# Nanobody variants against a Streptomyces PASTA domain-containing protein

Target, a PASTA domain-containing protein from an unclassified Streptomyces (possibly a single domain of it): MTVVDLSSDTGYSRHLASVTASVTGVTVVPDVRGDTRAQASLAVTAAGYALGTVSTTVDCDSVDRVRSQNPGAGTPGPPGSTVSITLGKKPAPPRICE

Starting nanobody, numbered sequentially along the chain: QVQLVESGGGLVQAGGSLRLSCAASGFTISGYRMRWYRQAPGKEREWVAAITEDLDTTYYADSVKGRFTISRDNAKNTVYLQMNSLKPEDTAVYYCNVVRVSDGYQYSLYWGQGTQVTVSA

Backbone model:
Amino acid sequence: MTVVDLSSDTGYSRHLASVTASVTGVTVVPDVRGDTRAQASLAVTAAGYALGTVSTTVDCDSVDRVRSQNPGAGTPGPPGSTVSITLGKKPAPPRICE
Amino acid sequence: QVQLVESGGGLVQAGGSLRLSCAASGFTISGYRMRWYRQAPGKEREWVAAITEDLDTTYYADSVKGRFTISRDNAKNTVYLQMNSLKPEDTAVYYCNVVRVSDGYQYSLYWGQGTQVTVSA
Repeated sequence: MTVVDLSSDTGYSRHLASVTASVTGVTVVPDVRGDTRAQASLAVTAAGYALGTVSTTVDCDSVDRVRSQNPGAGTPGPPGSTVSITLGKKPAPPRICE
Repeated sequence: QVQLVESGGGLVQAGGSLRLSCAASGFTISGYRMRWYRQAPGKEREWVAAITEDLDTTYYADSVKGRFTISRDNAKNTVYLQMNSLKPEDTAVYYCNVVRVSDGYQYSLYWGQGTQVTVSA
């Protein structure tokens, strides 16, 4: 009885039981630090999450790239949950990046 | 007295690897952003890599991404640059740089004297 086939069912049960997430295989938040916004969006959605808030902060080493993310890389979460990112940006004039 | 001393440079054939070290004395590197720069003869100094002060996030110039890895060991007060798949265009003097980050702004504080890397074809 392998209902596995119920368990194929199994796939069904996994879908149902995990409230979908853990039965289909654990997907963890990817590490998108250093990615562009477009790369981060692609990676987040490919992992089954949605892109959340996109904020900016002054950081000359990460201009237009992800400086930080929430939740952090490796965090498990349910499908469709959000990953928010903070991008670096240049300081306001008259300051410049060296 | 603050000092940054780079080491580990040398002559290597294309495709080879080197690991540079930047040993700090006179202060602790914990909490500081650290950067590597390089300068080839006749060229301007070029940013290579950075490791952030808070989360050890790493950033790389496009020309080295995938080949170079910056890391730090706070217990040894040392920053590293692992350089793999070296190319002749990587030939340069490599410098370590300490950055103070305050209110999101970054200020270069200290520079090392550099270590030569020469990659032969």

All structures and binding effects described here are predicted by computation, and none has been measured.

1. T57D/S108D leaves predicted binding essentially unchanged, so the starting design remains the running best. In CDR2, D57 exchanges threonine's hydrogen bond to target R33 for salt bridges with target R33 and R67, while binder E53 loses its own bridge to R67. In CDR3, D108 gives up serine's marginal contact with target E98. The gains and losses may simply cancel.

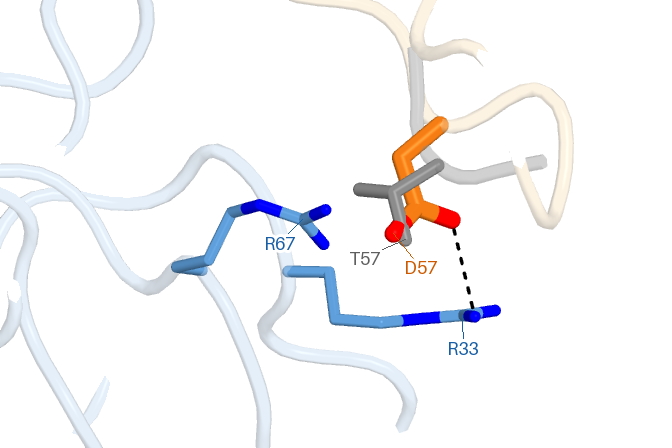
T57D beside target R33 and R67, with the old side chain gray, the new one orange and target residues blue. Dashes in these pictures mark polar contacts in a single prediction; a bond that most other predictions lack is treated as absent in the text.

2. With R35H/T57D/Y105W, predicted affinity decreases. No reliable binding pose emerges, so the new contacts are unknown. In the running best, binder R35 in CDR1 forms a salt bridge with target D61, and binder Y105 in CDR3 rests against target R95. A mostly neutral histidine would replace that bridge poorly, although the mutations cannot be judged separately.

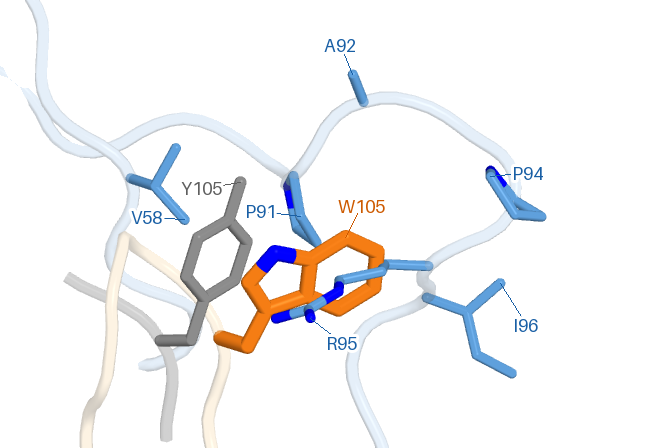
Y105W, overlaid on the earlier design's pose, near target V58, P91 and R95.

3. D54T/Y59R/Y105I is disfavored by the calculation and cannot be placed on the target with confidence. It removes the charge that pairs binder D54 with target R67, along with the rings at binder positions 59 and 105. Y59, in CDR2, lies against target G34, D61 and S62 and hydrogen-bonds to the backbone of target V66. An arginine there might be repelled by nearby target R65 and R67.

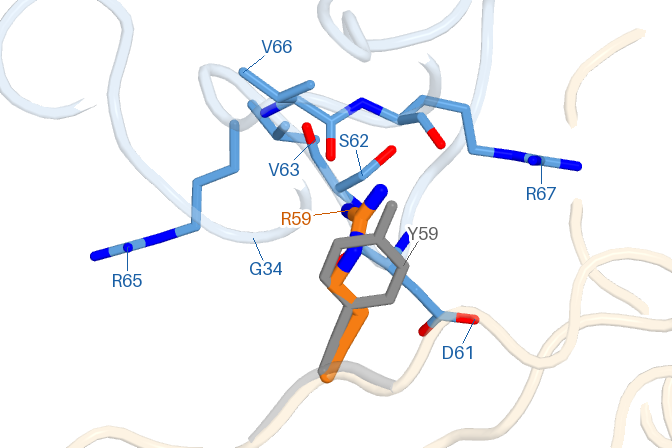
Y59R, superimposed on the earlier design's pose, with target G34, D61, S62, R65 and R67.

4. Predicted binding is weaker for A50D/G104L, which has no dependable pose. Binder A50 in CDR2 sits against target D61, so aspartate would bring extra bulk and a like charge to that carboxylate. Binder G104 in CDR3 only grazes target V58, and leucine could restrict the loop's flexibility.

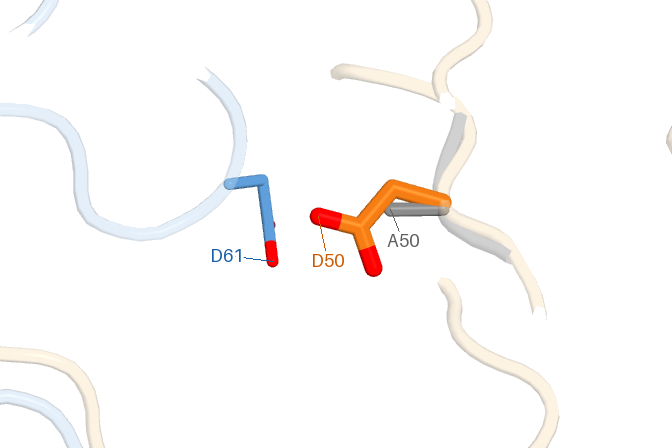
A50D, laid onto the earlier design's pose, next to target D61.

5. For A50L/G104N, predicted affinity decreases, again with the pose unresolved. Leucine is uncharged, so repulsion from target D61 cannot explain both variants at binder position 50. Limited room beside D61 would fit both, but each also replaces binder G104, which leaves the cause open.

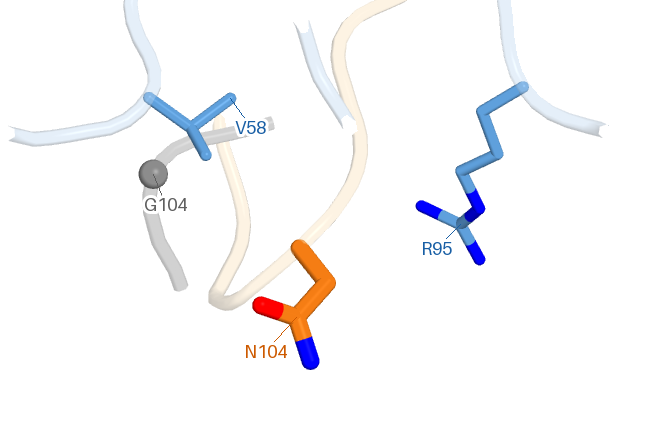
G104N, placed on the earlier design's pose, near target V58 and R95.

6. Y59F/S108V makes predicted binding much stronger and becomes the running best. Without the hydroxyl, binder F59 loses the hydrogen bond to target V66, but it packs against target V66 and R67 as well as G34, D61 and S62. Binder R35 and framework W47 now press against target D61, and W47 also hydrogen-bonds to it. V108, like the serine before it, only brushes target E98. The contacts suggest a snugger fit around the ring, though neither mutation is tested alone.

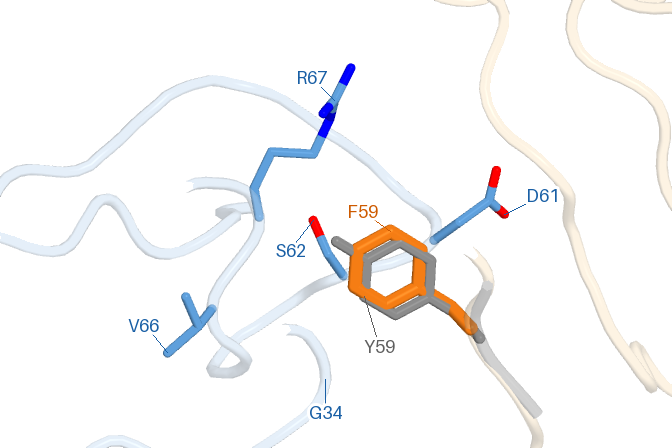
Y59F among target G34, D61, S62, V66 and R67.

7. F59Y/V108E is strongly disfavored by the calculation. The restored tyrosine hydrogen-bonds to the backbone of target R67 but no longer packs against target D61 or V66, and binder W47 also loses its packing on D61. E108 finds no stable partner and may be repelled by target E98. In CDR3, hydrogen bonds from binder Q106 to target C60 and from binder Y107 to target R95 disappear.

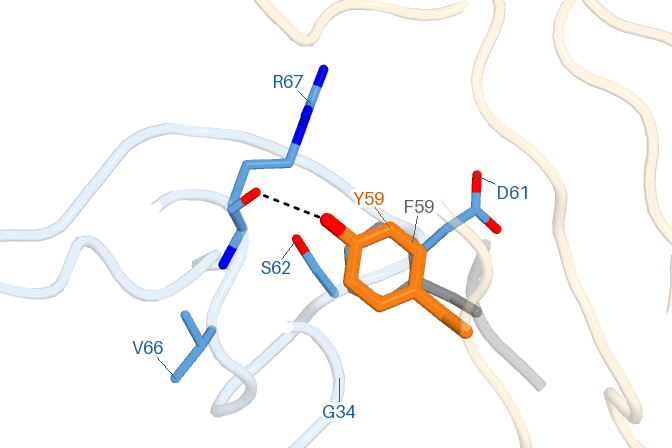
F59Y with target G34, D61, S62, V66 and R67.

8. Predicted affinity decreases sharply with T57D/F59Y/V99T. Binder D57 again bridges target R33 and R67, and Y59 hydrogen-bonds to the backbone of target V66 instead of packing against that residue. Binder T52 loses contact with R67, while position 99 has no steady contact before or after. Because V108 is retained and T57D was part of a neutral variant, the hydroxyl at position 59 is the leading suspect, despite its hydrogen bond.

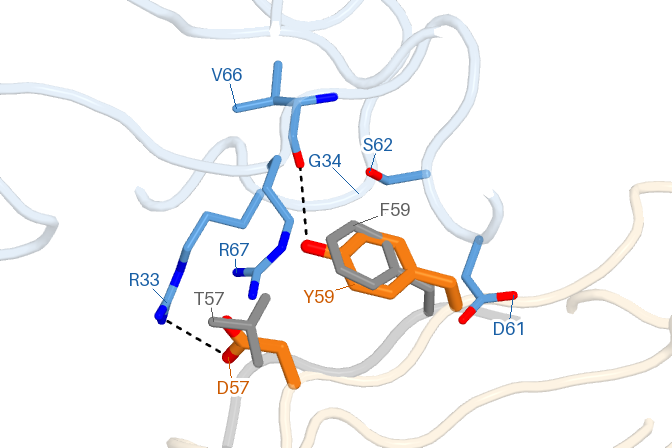
F59Y and T57D near target R33, G34, D61, S62, V66 and R67.

9. R33H/F59Q gives much weaker predicted binding and no trustworthy pose. Binder R33 in CDR1 forms salt bridges with target D59 and D61, which the shorter, largely uncharged histidine is unlikely to maintain. Glutamine replaces the flat face of binder F59 with a flexible polar chain. Either loss could be responsible.

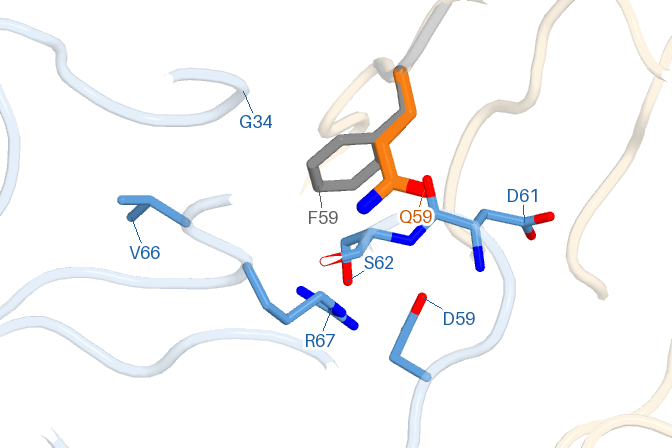
F59Q, overlaid on the earlier design's pose, with target G34, D61, S62, V66 and R67.

10. The calculation strongly disfavors F59I/Y105D. Binder I59 reaches target D61 and S62 but not G34, V66 or R67, and binder W47 comes away from D61. D105 forms a salt bridge with target R95 but gives up tyrosine's packing on target V58 and P91. Binder Y37 also loses its hydrogen bond to the backbone of target E98. Hydrophobicity at position 59 and charge pairing at 105 apparently do not make up for the lost rings.

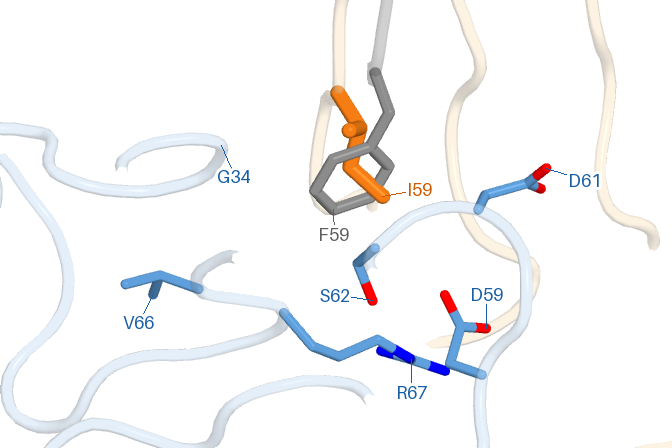
F59I beside target G34, D61, S62, V66 and R67.

11. With T57P/V108T, predicted binding is much weaker. Binder P57 still touches target R33 but lacks threonine's hydrogen bond to it, and T108 stays at the margin of target E98. Binder F59 loses contact with target V66, and binder Y107 its hydrogen bond to target R95. Proline may distort CDR2, but these modest contact changes do not fully explain so large a drop.

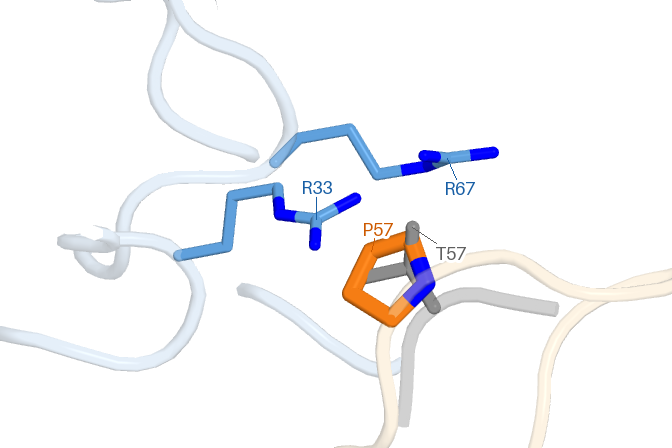
T57P next to target R33 and R67.

12. T52W/F59S/Y107I brings a large decrease in predicted affinity, and its pose is too uncertain to interpret. Tryptophan may crowd target R67, against which the small binder T52 fits. Serine removes the ring at binder position 59, and isoleucine cannot reproduce the hydrogen bond from binder Y107 to target R95.

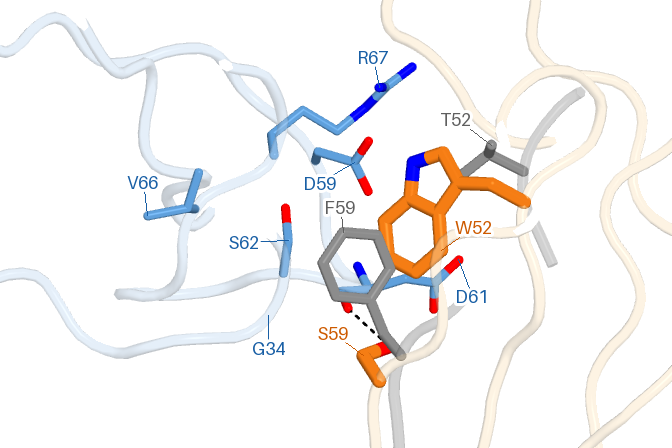
F59S and T52W with target G34, D61, S62, V66 and R67.

13. D54E/Q106T/Y107E is disfavored by the calculation. Binder E54 keeps aspartate's charge but not its salt bridge with target R67, suggesting that side-chain length matters. The shorter T106 loses glutamine's hydrogen bond to the backbone of target C60 and only skims target E98. E107 forms no lasting contact, even with tyrosine's positively charged partner, target R95. Binder W47 also loses its hydrogen bond to target D61.

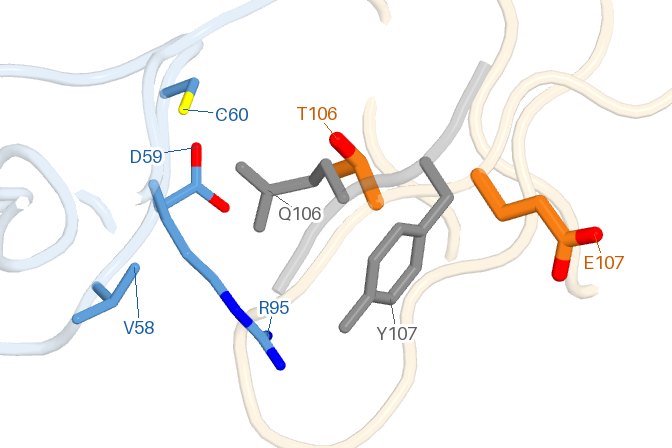
Q106T and Y107E near target V58, D59, C60 and R95.

14. Predicted binding is far weaker with R35S/Y105H/Y107R, for which no convincing pose is found. Serine cannot supply the salt bridge from binder R35 to target D61. Histidine offers target V58, P91 and R95 a smaller, more polar ring, and R107 would put a positive charge near R95. Both variants that replace binder R35 lack a reliable pose, consistent with an anchoring role, though both carry other mutations.

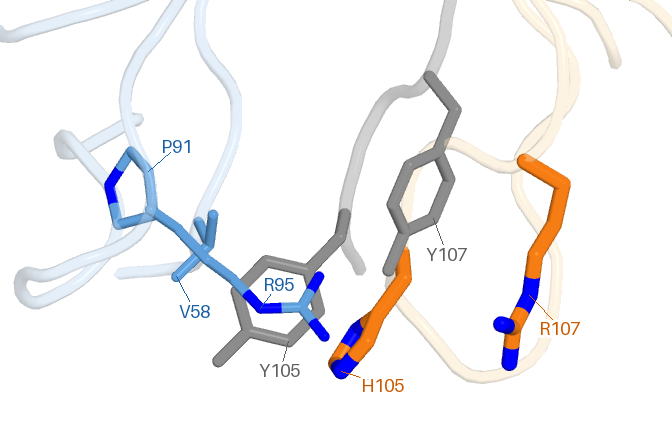
Y105H and Y107R, superimposed on the earlier design's pose, near target V58, P91 and R95.

15. L55Q/G104D/Y105W increases predicted affinity and is carried forward as the running best. Binder D104 forms a salt bridge with target R95, where glycine only grazed target V58. W105 lies against target P91 and R95 but leaves V58, and Q55 in CDR2, like leucine, has no steady contact. Binder Q106 gains a hydrogen bond to target D59, and binder V108 packs against target E98 and hydrogen-bonds to it through its own backbone. Binder Y107 loses its bond to R95. Pairing an acid with a broad ring plausibly suits this arginine, although the individual contributions are not separated.

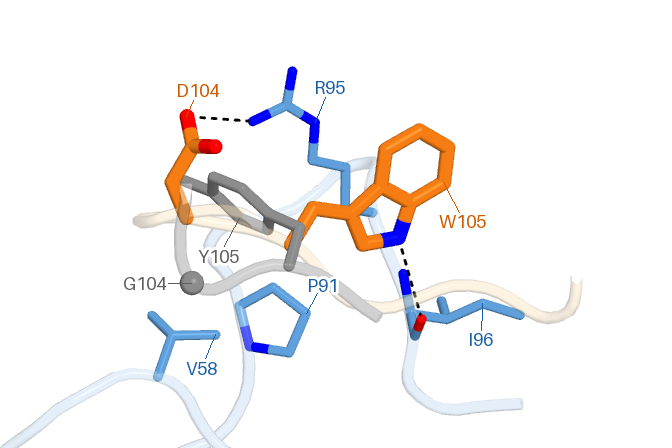
Y105W and G104D beside target V58, P91, R95 and I96.

16. For R33N/D104I, predicted binding is weaker. Binder N33 still reaches target D59 and D61, but through hydrogen bonds rather than salt bridges. I104 trades the bridge to target R95 for slight contact with target V58, P91 and R95. Binder W47 and Y37 lose their hydrogen bonds to target D61 and E98, respectively. New hydrogen bonds, including one from binder D54 to target S68, seem insufficient to replace the charge pairs.

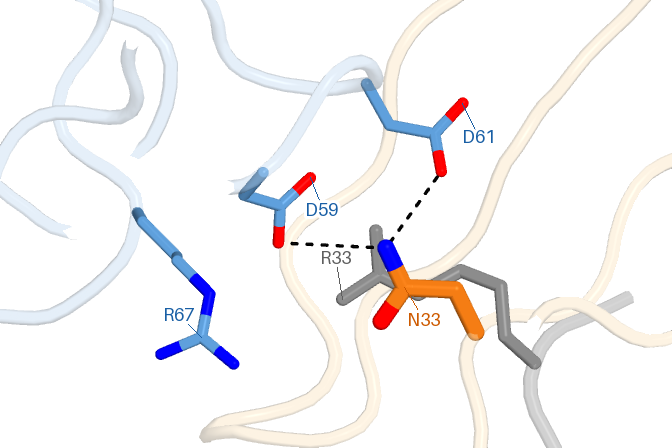
R33N with target D59, D61 and R67.

17. Predicted affinity decreases steeply with F59W/D103H. Binder W59 keeps contact with target D61, S62 and R67 but loses G34, while H103 in CDR3, like aspartate, only brushes the target around V58. Binder T52 separates from target R67, and binder Q106 loses its hydrogen bond to target D59. The larger indole may fit poorly where phenylalanine sits, though the loss of charge at position 103 could also contribute.

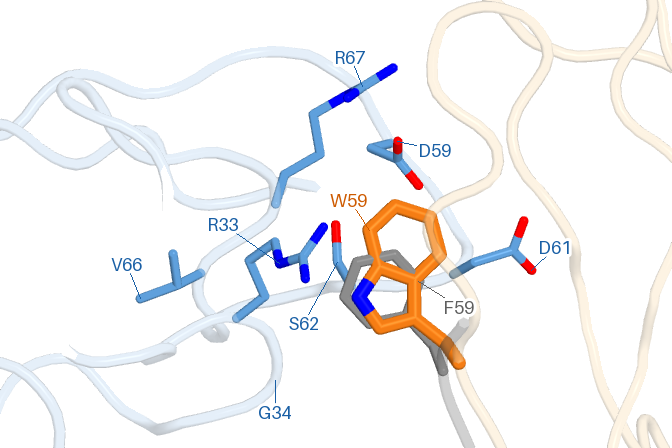
F59W among target G34, D61, S62, V66 and R67.

18. T52P/F59Y/D104F is heavily disfavored by the calculation and yields no reliable pose. Proline could reshape CDR2 where binder T52 meets target R67. Tyrosine returns the hydroxyl to binder position 59, and F104 cannot form the salt bridge with target R95. The effects cannot be disentangled, but every variant that restores Y59 has much weaker predicted binding.

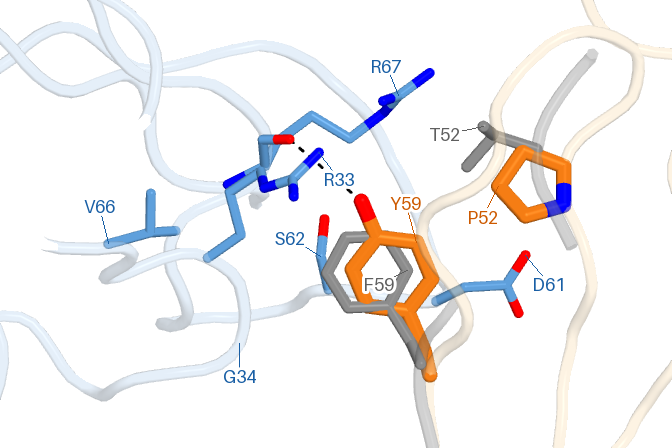
F59Y and T52P, laid onto the earlier design's pose, near target G34, D61, S62, V66 and R67.

The best design overall is variant 15, which carries L55Q/Y59F/G104D/Y105W/S108V relative to the start. Its predicted binding is much stronger than that of the starting design, and its modelled interface is moderately confident.

Final sequence: QVQLVESGGGLVQAGGSLRLSCAASGFTISGYRMRWYRQAPGKEREWVAAITEDQDTTFYADSVKGRFTISRDNAKNTVYLQMNSLKPEDTAVYYCNVVRVSDDWQYVLYWGQGTQVTVSA

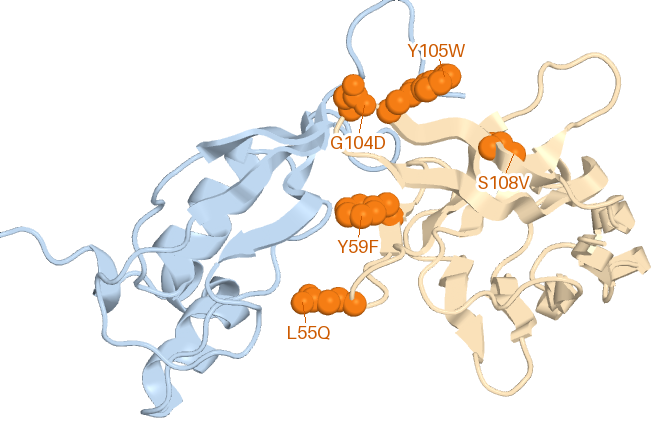
The final complex, with the target pale blue, the binder pale orange and side chains that differ from the start as orange spheres.

The predictions favor a binder that matches the target's alternating charges, although every variant combines mutations and so each positional preference is an inference. Acidic target D59 and D61 are met by arginine at binder position 33, with R35, W47 and a small A50 also surrounding D61. Target R67 takes the acidic binder E53 and D54 and the compact T52. Binder T57 hydrogen-bonds to target R33, and binder D62 pairs with target R65.

The clearest preference is for phenylalanine at binder position 59, lying across target G34, D61, S62 and R67. Every variant that replaces it, whether with tyrosine, tryptophan, isoleucine or a polar residue, is strongly disfavored. In CDR3, the predictions favor aspartate at 104 and a large aromatic at 105 for target R95 and P91, glutamine at 106 for target D59 and C60, and valine at 108 beside target E98.

The calculations argue against removing the CDR1 arginines, enlarging binder position 50, or placing proline at 52 or 57. They also give little reason to add a salt bridge or hydrogen bond at the expense of aromatic packing.